Redesigning a minibinder for a Bacillota aspartyl protease

The target is an aspartyl protease from Bacillota.

Target sequence: MKLELVNRLLEVEMTISYKGKTKIIDKLVIDTGAAHTLISSDIVEEIGIYFENGDPLVSAYGIGGEEYSFRKPVDFIKLGTHEIPEMKLDFGNLDDWGINGLIGLDILMNGKFIIDLEKLELVQNH

Starting binder sequence: RRSRKEEKEELKEELEEFMEEIRKLFKDDPDVQDFADYFEKILDAFSDDDDDDDENLKIFKFMLKQLRKLLRRARQ

Predicted structure:
Amino acid sequence: MKLELVNRLLEVEMTISYKGKTKIIDKLVIDTGAAHTLISSDIVEEIGIYFENGDPLVSAYGIGGEEYSFRKPVDFIKLGTHEIPEMKLDFGNLDDWGINGLIGLDILMNGKFIIDLEKLELVQNH
Amino acid sequence: RRSRKEEKEELKEELEEFMEEIRKLFKDDPDVQDFADYFEKILDAFSDDDDDDDENLKIFKFMLKQLRKLLRRARQ
């Protein structure tokens, strides 16, 4: 799949499904320094993703300032042709960053993705 | 100029006032009252922790955002 180079960041789109509702999230930055994927909590409200009593709270490092995120499983994510069912994602505040999230090693390693900087592509290694 | 401790106390007061208003507006909604009970327990637990004002600010800001979202949903 194609990567978009925006302001020296590699951006992609990803589909999230939650309780039967789907949304394509754009402006997601590839971040090999992030262990877990973080999505803006504001942009997923329309598919019903909210903090709920009992959701784990997690601390975001470096991005989003000094706020907690909540962790919640979604029905699946789809990145390119790669689908991960029942994926646990972090949802937090990214209001000041101009992006909708960070795709971390949890997804990148699960899908065995290769970042091709010459072609600006995210490809799967078998 | 405010210290982190002063900012924490001001935010705590704001949360307490907001929670009181939420309970009054939604007095007959048990799900909202349960949610408010949960947040009140978090607020009390972090308010008693004198050792980490920065962590308490993080959780208070998170709580305020979730309460605002709850109000938005309830007004639909």

All structures and binding outcomes here are computed, and none comes from an experiment.

1. What happens if the binder's glutamate 10 goes to leucine and lysine 65 to tyrosine? Result: computed binding holds about level. Position 10, in the first helix, makes no lasting contact either way. In the third helix, Tyr65 trades lysine's salt bridges with the target's Asp42 and Asp95 for hydrogen bonds to Ser41 and Asp42. The binder's Arg72 and Arg73 gain salt bridges, which may compensate. The starting design remains the template.

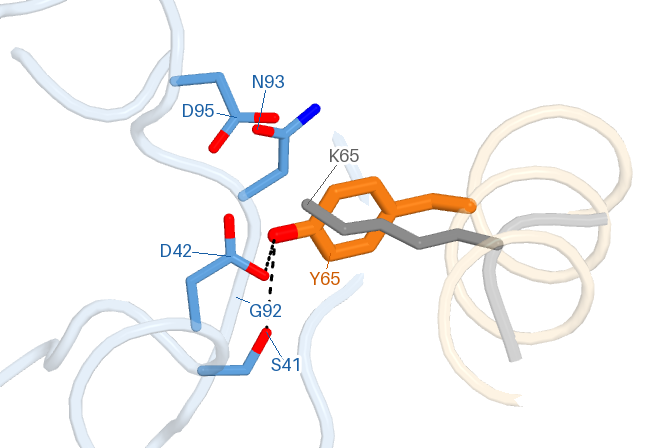
Lysine 65 to tyrosine near the target's Ser41, Asp42 and Asp95, with the old side chain gray, the new one orange and target residues blue. In every panel, a dashed line is a polar contact in that particular model; a bond that most other predictions lack is treated as absent in the text.

2. How does the binder fare with lysine 58 to tyrosine and phenylalanine 62 to tyrosine? Result: computed binding goes down. In the template's third helix, Lys58 rests against the target's Glu66 and Tyr68, while Phe62 sits among Phe51, Leu57, Tyr68, Ser69 and Phe70. A hydroxyl may suit that largely hydrophobic patch poorly, but the variant cannot be placed reliably enough to tell.

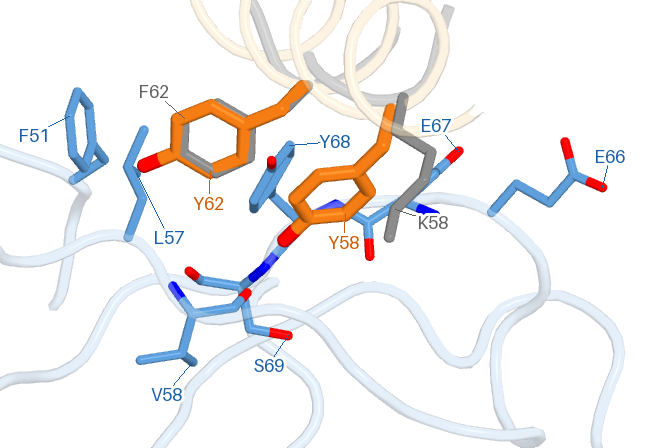
Tyrosines at 58 and 62, overlaid on the template's pose, near the target's Phe51, Leu57 and Tyr68.

3. What about lysine 65 to methionine with lysine 69 to arginine? Result: computed binding goes down sharply, and the binder's placement is uncertain. Lys69, a helical turn beyond Lys65, forms salt bridges with the target's Asp42 and Glu45 in the template. Arginine keeps that charge, whereas methionine offers this acidic surface neither charge nor strong hydrogen bonds, a possible source of the loss.

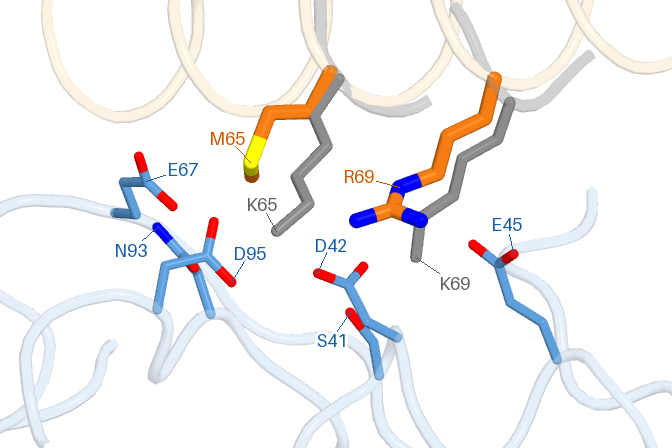
Methionine 65 and arginine 69, superimposed on the template's pose, by the target's Asp42, Glu45 and Asp95.

4. Where do lysine 58 to threonine and phenylalanine 62 to methionine lead? Result: computed binding goes a long way down, with no dependable model of the complex. Methionine is hydrophobic but flexible, and may not replace a flat ring between the target's Phe51 and Tyr68. Threonine, short and less suited to helices, could contribute too.

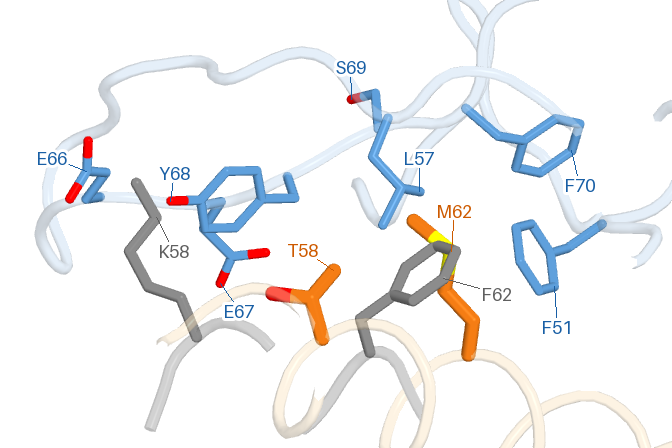
Lysine 58 to threonine and phenylalanine 62 to methionine, with the target's Phe51, Glu66 and Tyr68.

5. What comes of tyrosine 38 to phenylalanine, lysine 61 to arginine and phenylalanine 62 to isoleucine? Result: there is a large drop in computed binding, and no convincing bound arrangement. The template's Tyr38, in the second helix, lies against the target's Phe51 and Asn53, while Lys61 has no stable partner. Those two replacements are conservative, so losing the ring at 62 is the likelier cause.

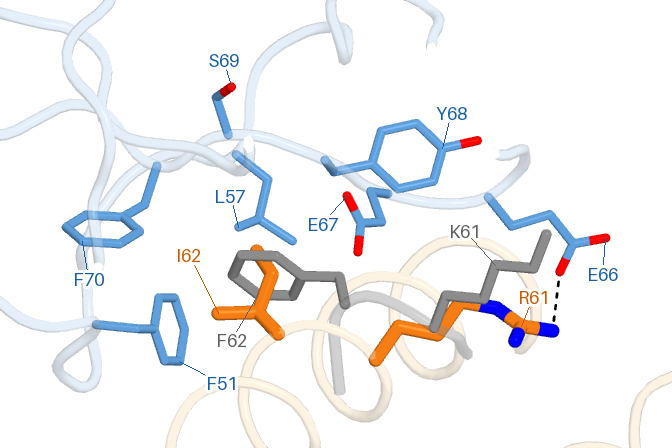
Lysine 61 to arginine and phenylalanine 62 to isoleucine, near the target's Leu57, Tyr68 and Phe70.

6. What is the effect of phenylalanine 35 to methionine, phenylalanine 62 to isoleucine and lysine 69 to tyrosine? Result: computed binding goes down steeply. The template's Phe35, in the second helix, joins Phe62 against the target's Phe51. This variant removes both rings, along with the charge facing Asp42 and Glu45. Its position is unresolved, and the three effects cannot be separated.

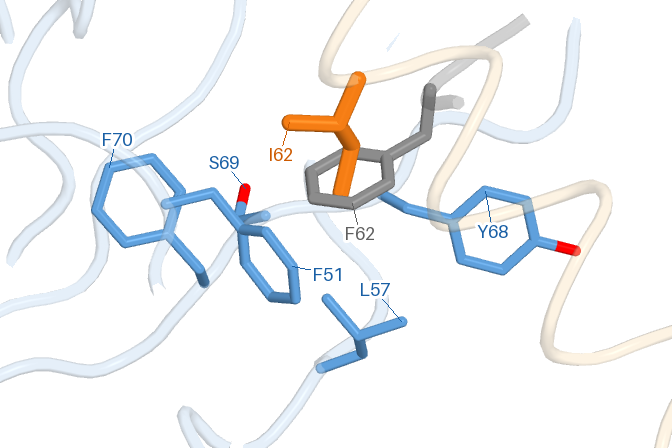
Phenylalanine 62 to isoleucine among the target's Phe51, Leu57, Tyr68 and Phe70.

7. And glutamate 55 to glutamine with phenylalanine 62 to serine? Result: down goes computed binding, by a wide margin, leaving no trustworthy pose. Glu55, early in the third helix, hydrogen bonds to the target's Tyr68, which glutamine could also do in principle. Small, polar serine probably leaves the hydrophobic patch uncovered. Every variant lacking Phe62 has lost ground, though each carries other replacements.

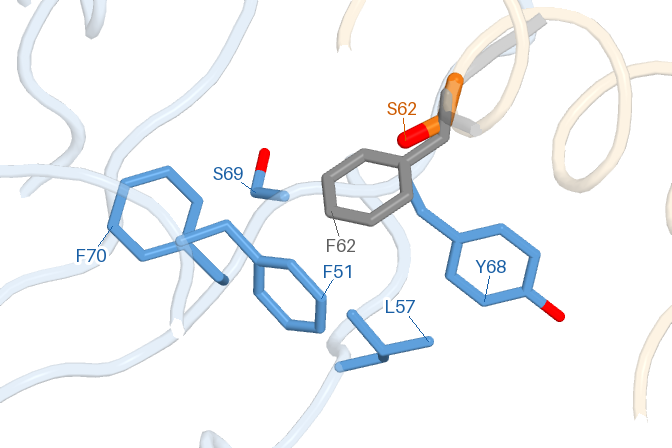
Phenylalanine 62 to serine, placed on the template's pose, facing the target's Phe51, Leu57 and Tyr68.

8. How do phenylalanine 35 to valine and aspartate 54 to glutamate play out? Result: computed binding goes up. Val35 keeps the contact with the target's Phe51 and adds Glu52, so a compact hydrophobic group may fit this loop more comfortably. Position 54 stays off the target, though glutamate generally favors a helix more than aspartate does. Either could help, and both enter the template.

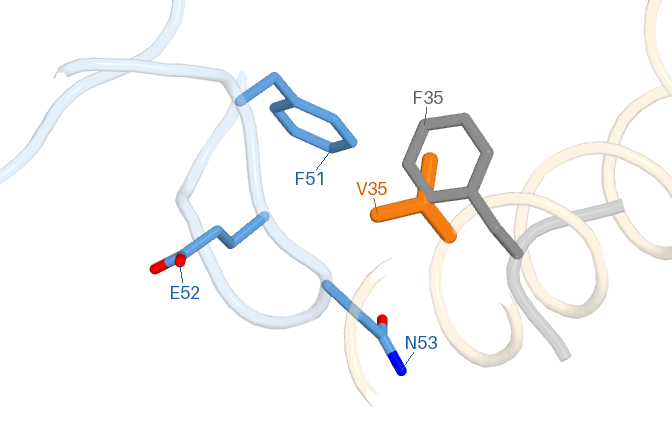
Phenylalanine 35 to valine beside the target's Phe51, Glu52 and Asn53.

9. What follows from aspartate 34 to threonine, lysine 69 to tyrosine and arginine 73 to tryptophan? Result: computed binding goes down heavily, and the docking is unreliable. In the template, Asp34 only grazes the target's Asn53, while Lys69 and Arg73 both lean on Tyr50. Two bulky rings may crowd that spot, and they remove positive charge near Asp42 and Glu45.

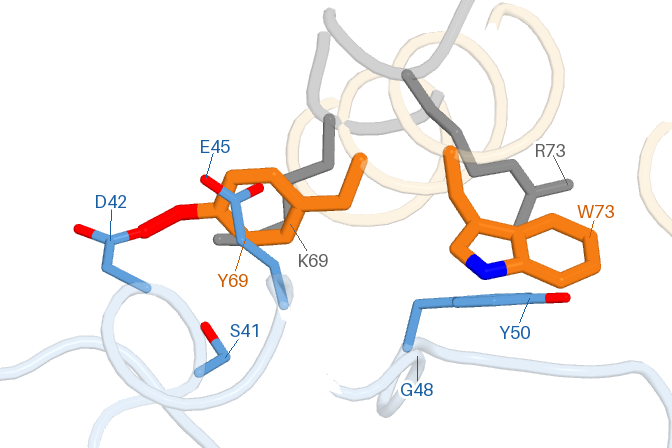
Lysine 69 to tyrosine and arginine 73 to tryptophan, near the target's Asp42, Glu45 and Tyr50.

10. What if glutamine 33 goes to alanine, isoleucine 59 to leucine and glutamine 66 to histidine? Result: computed binding goes down. Position 33 stays clear of the target, and Leu59 meets its Tyr68 as isoleucine does. His66, in the third helix, keeps glutamine's contact with the target's Phe51 and adds Phe70. Nothing in these contacts accounts for the decline.

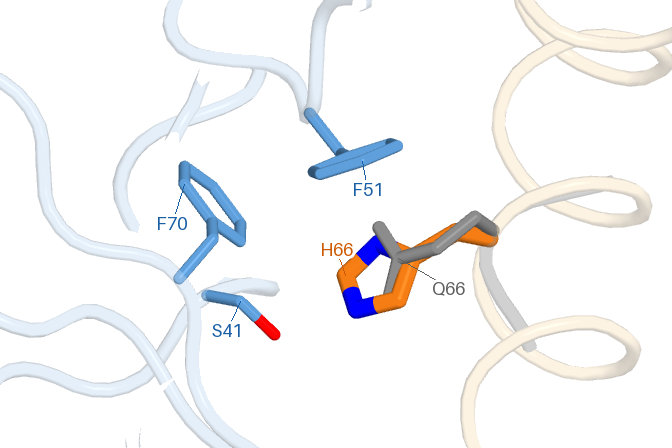
Glutamine 66 to histidine with the target's Ser41, Phe51 and Phe70.

11. How does the binder respond to aspartate 34 to alanine, aspartate 53 to leucine and glutamine 66 to histidine? Result: the combination sends computed binding down. Ala34 settles against the target's Asn53, which the binder's Tyr38 lets go of. Leu53, in a binder loop, finds no partner. His66 touches the target's Tyr50 and Phe51 and hydrogen bonds to the Phe51 backbone, so a new bond is no guarantee of a predicted gain.

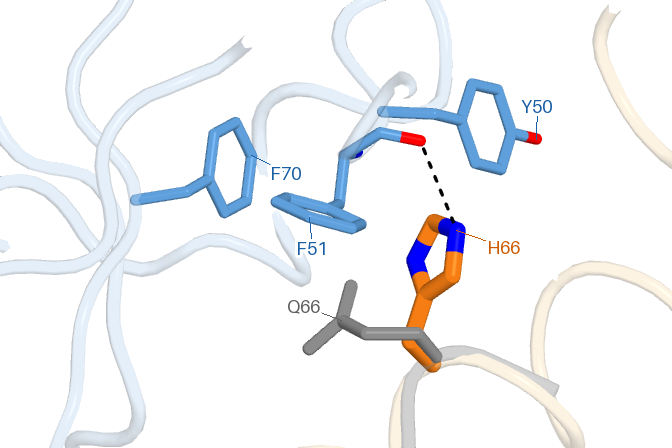
Glutamine 66 to histidine next to the target's Tyr50, Phe51 and Phe70.

12. What do glutamate 55 to tyrosine, lysine 65 to glutamate and lysine 69 to arginine do? Result: computed binding is essentially unchanged, as is the template. Tyr55 touches the target's Tyr68 without the hydrogen bond. Glu65 loses the salt bridges to Asp42 and Asp95 but still hydrogen bonds to Asn93, and Arg69 preserves the pairing with Asp42 and Glu45. Alongside trials 1 and 3, this suggests that hydrogen bonding matters more than charge at 65.

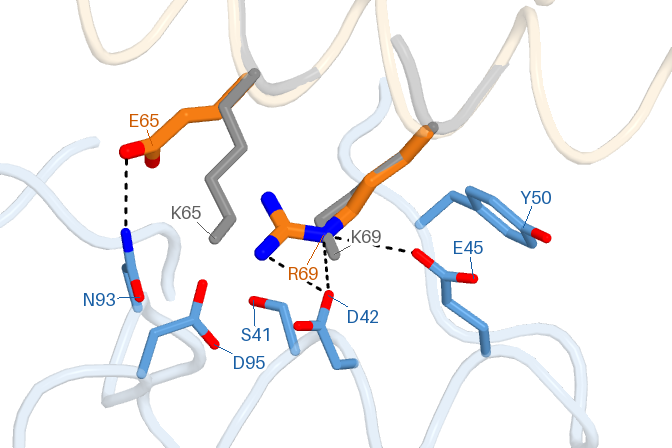
Lysine 65 to glutamate and lysine 69 to arginine, near the target's Asp42, Glu45 and Asn93.

13. What about phenylalanine 39 to isoleucine, glutamate 55 to phenylalanine and lysine 69 to leucine? Result: computed binding moves down. Ile39, in the second helix, still reaches the target's Phe51, but Phe55 loses Tyr68, and Leu69 lies against Ser41, Asp42 and Tyr50 without lysine's polar bonds. The binder's Phe62 also slips off the target's Phe51. Any of these losses could matter.

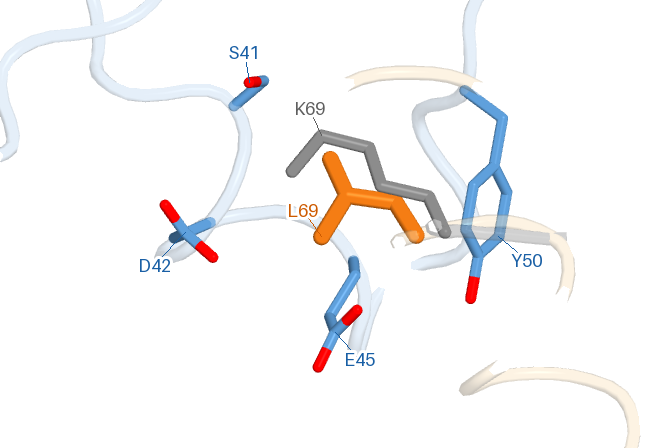
Lysine 69 to leucine beside the target's Ser41, Asp42, Glu45 and Tyr50.

14. How do phenylalanine 26 to glycine and glutamine 66 to histidine turn out? Result: computed binding goes down. Position 26 makes no regular target contact, although glycine could loosen the binder's first helix. His66 touches the target's Phe51 and Phe70. It is common to trials 10, 11 and 14, which suggests that glutamine suits this position better, without proving it.

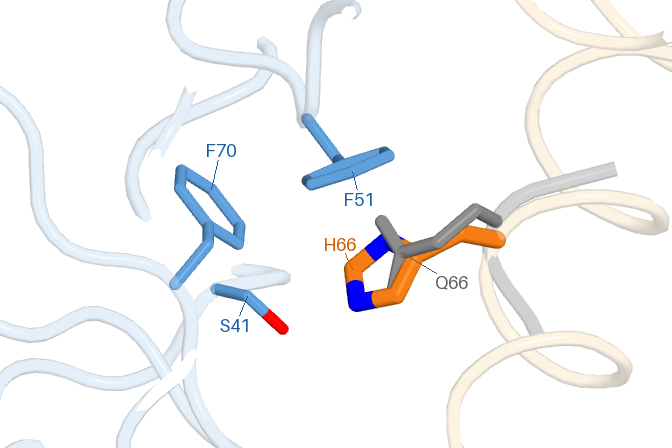
Glutamine 66 to histidine near the target's Phe51 and Phe70.

15. What happens with lysine 58 to glycine, isoleucine 59 to leucine and lysine 69 to alanine? Result: computed binding goes up. Gly58 only brushes the target's Glu66 and Tyr68, and Leu59 retains Tyr68. Ala69 gives up its salt bridges yet stays against Glu45 and Tyr50, while the binder's Gln66 gains Phe70. Smaller side chains may let the third helix seat better, though no single replacement can be credited. All three join the template.

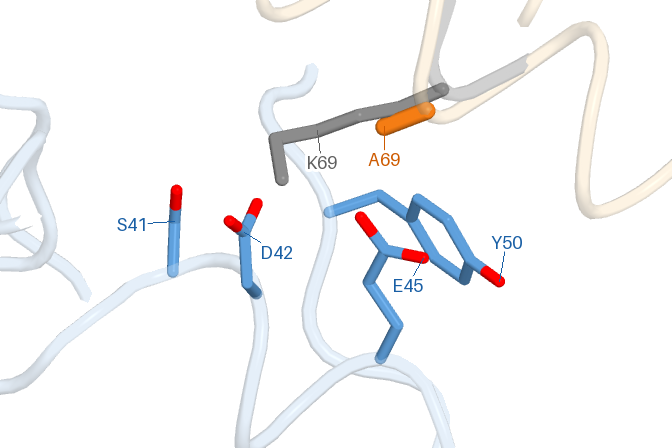
Lysine 69 to alanine facing the target's Ser41, Asp42, Glu45 and Tyr50.

16. Where do aspartate 34 to tyrosine and alanine 69 to phenylalanine take the design? Result: computed binding goes far down. Tyr34 touches the target's Asn53, as aspartate does. Phe69 keeps Glu45 but exchanges Tyr50 for Ser41, and the binder's Arg72 loses its salt bridge with Asp42. As in trials 6 and 9, a ring at 69 accompanies a large loss, perhaps because it fits poorly against this polar target helix.

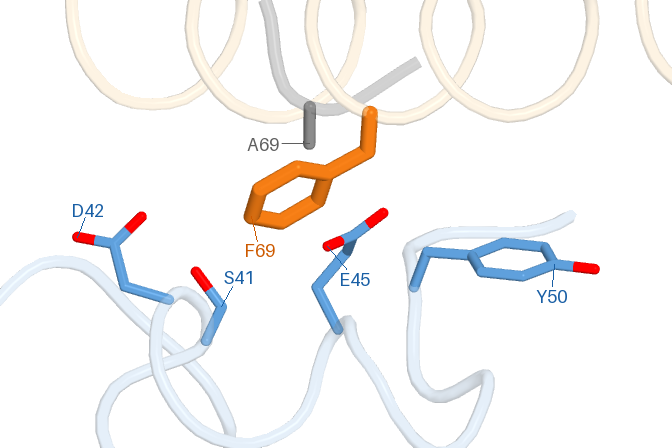
Alanine 69 to phenylalanine near the target's Ser41, Glu45 and Tyr50.

17. What comes of glutamate 55 to asparagine and glycine 58 to tyrosine? Result: computed binding stays about where it is. Asn55 removes a negative charge close to the target's Glu66 but makes only glancing contact. Tyr58 lies against Glu66 and Tyr68 and hydrogen bonds to the Gly64 backbone. Position 58 therefore seems to accept very different sizes. The template is kept.

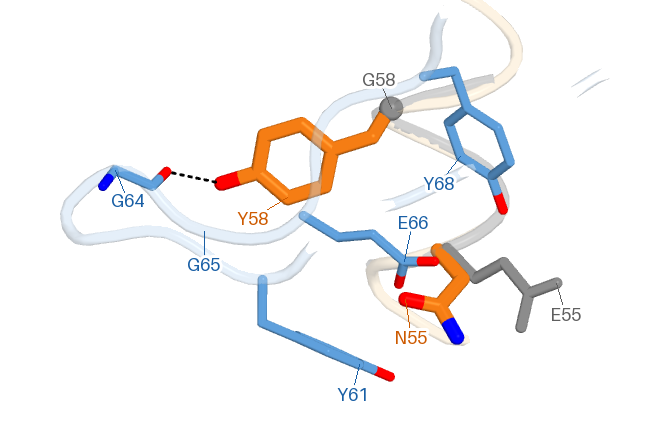
Glutamate 55 to asparagine and glycine 58 to tyrosine, with the target's Gly64, Glu66 and Tyr68.

The best design comes from trial 15 and carries Val35, Glu54, Gly58, Leu59 and Ala69. Its computed binding is far above that of the starting design, and its interface is modelled with confidence.

Final binder sequence: RRSRKEEKEELKEELEEFMEEIRKLFKDDPDVQDVADYFEKILDAFSDDDDDDEENLGLFKFMLKQLRALLRRARQ

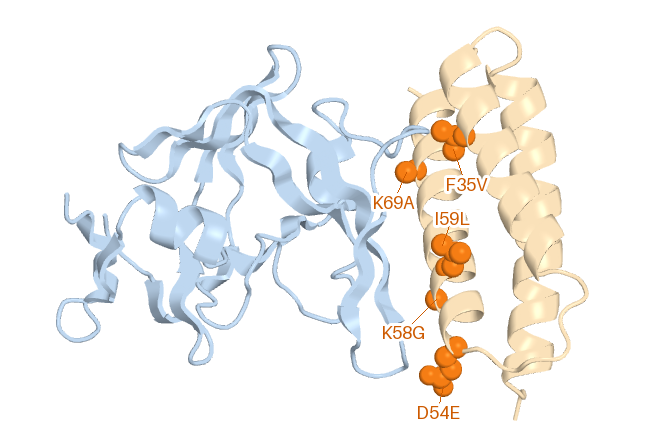
The final complex, with the target pale blue, the binder pale orange and side chains that differ from the start as orange spheres.

The predictions favor an interface centered on the binder's Phe62, set against the target's Phe51, Leu57, Tyr68, Ser69 and Phe70. Around it, the binder's Val35, Tyr38, Phe39 and Gln66 cover the target's Phe51, and Leu59 meets Tyr68. At the target's acidic patch, they favor a hydrogen-bonding side chain at binder position 65 and alanine at 69, with Arg72 pairing with Asp42 and Glu45 and Arg73 resting on Tyr50. Binder positions 55 and 58 look more forgiving.

They disfavor replacing Phe62, putting an aromatic ring at 69 or using histidine at 66. Since every trial combines replacements, these are recurring patterns rather than isolated effects.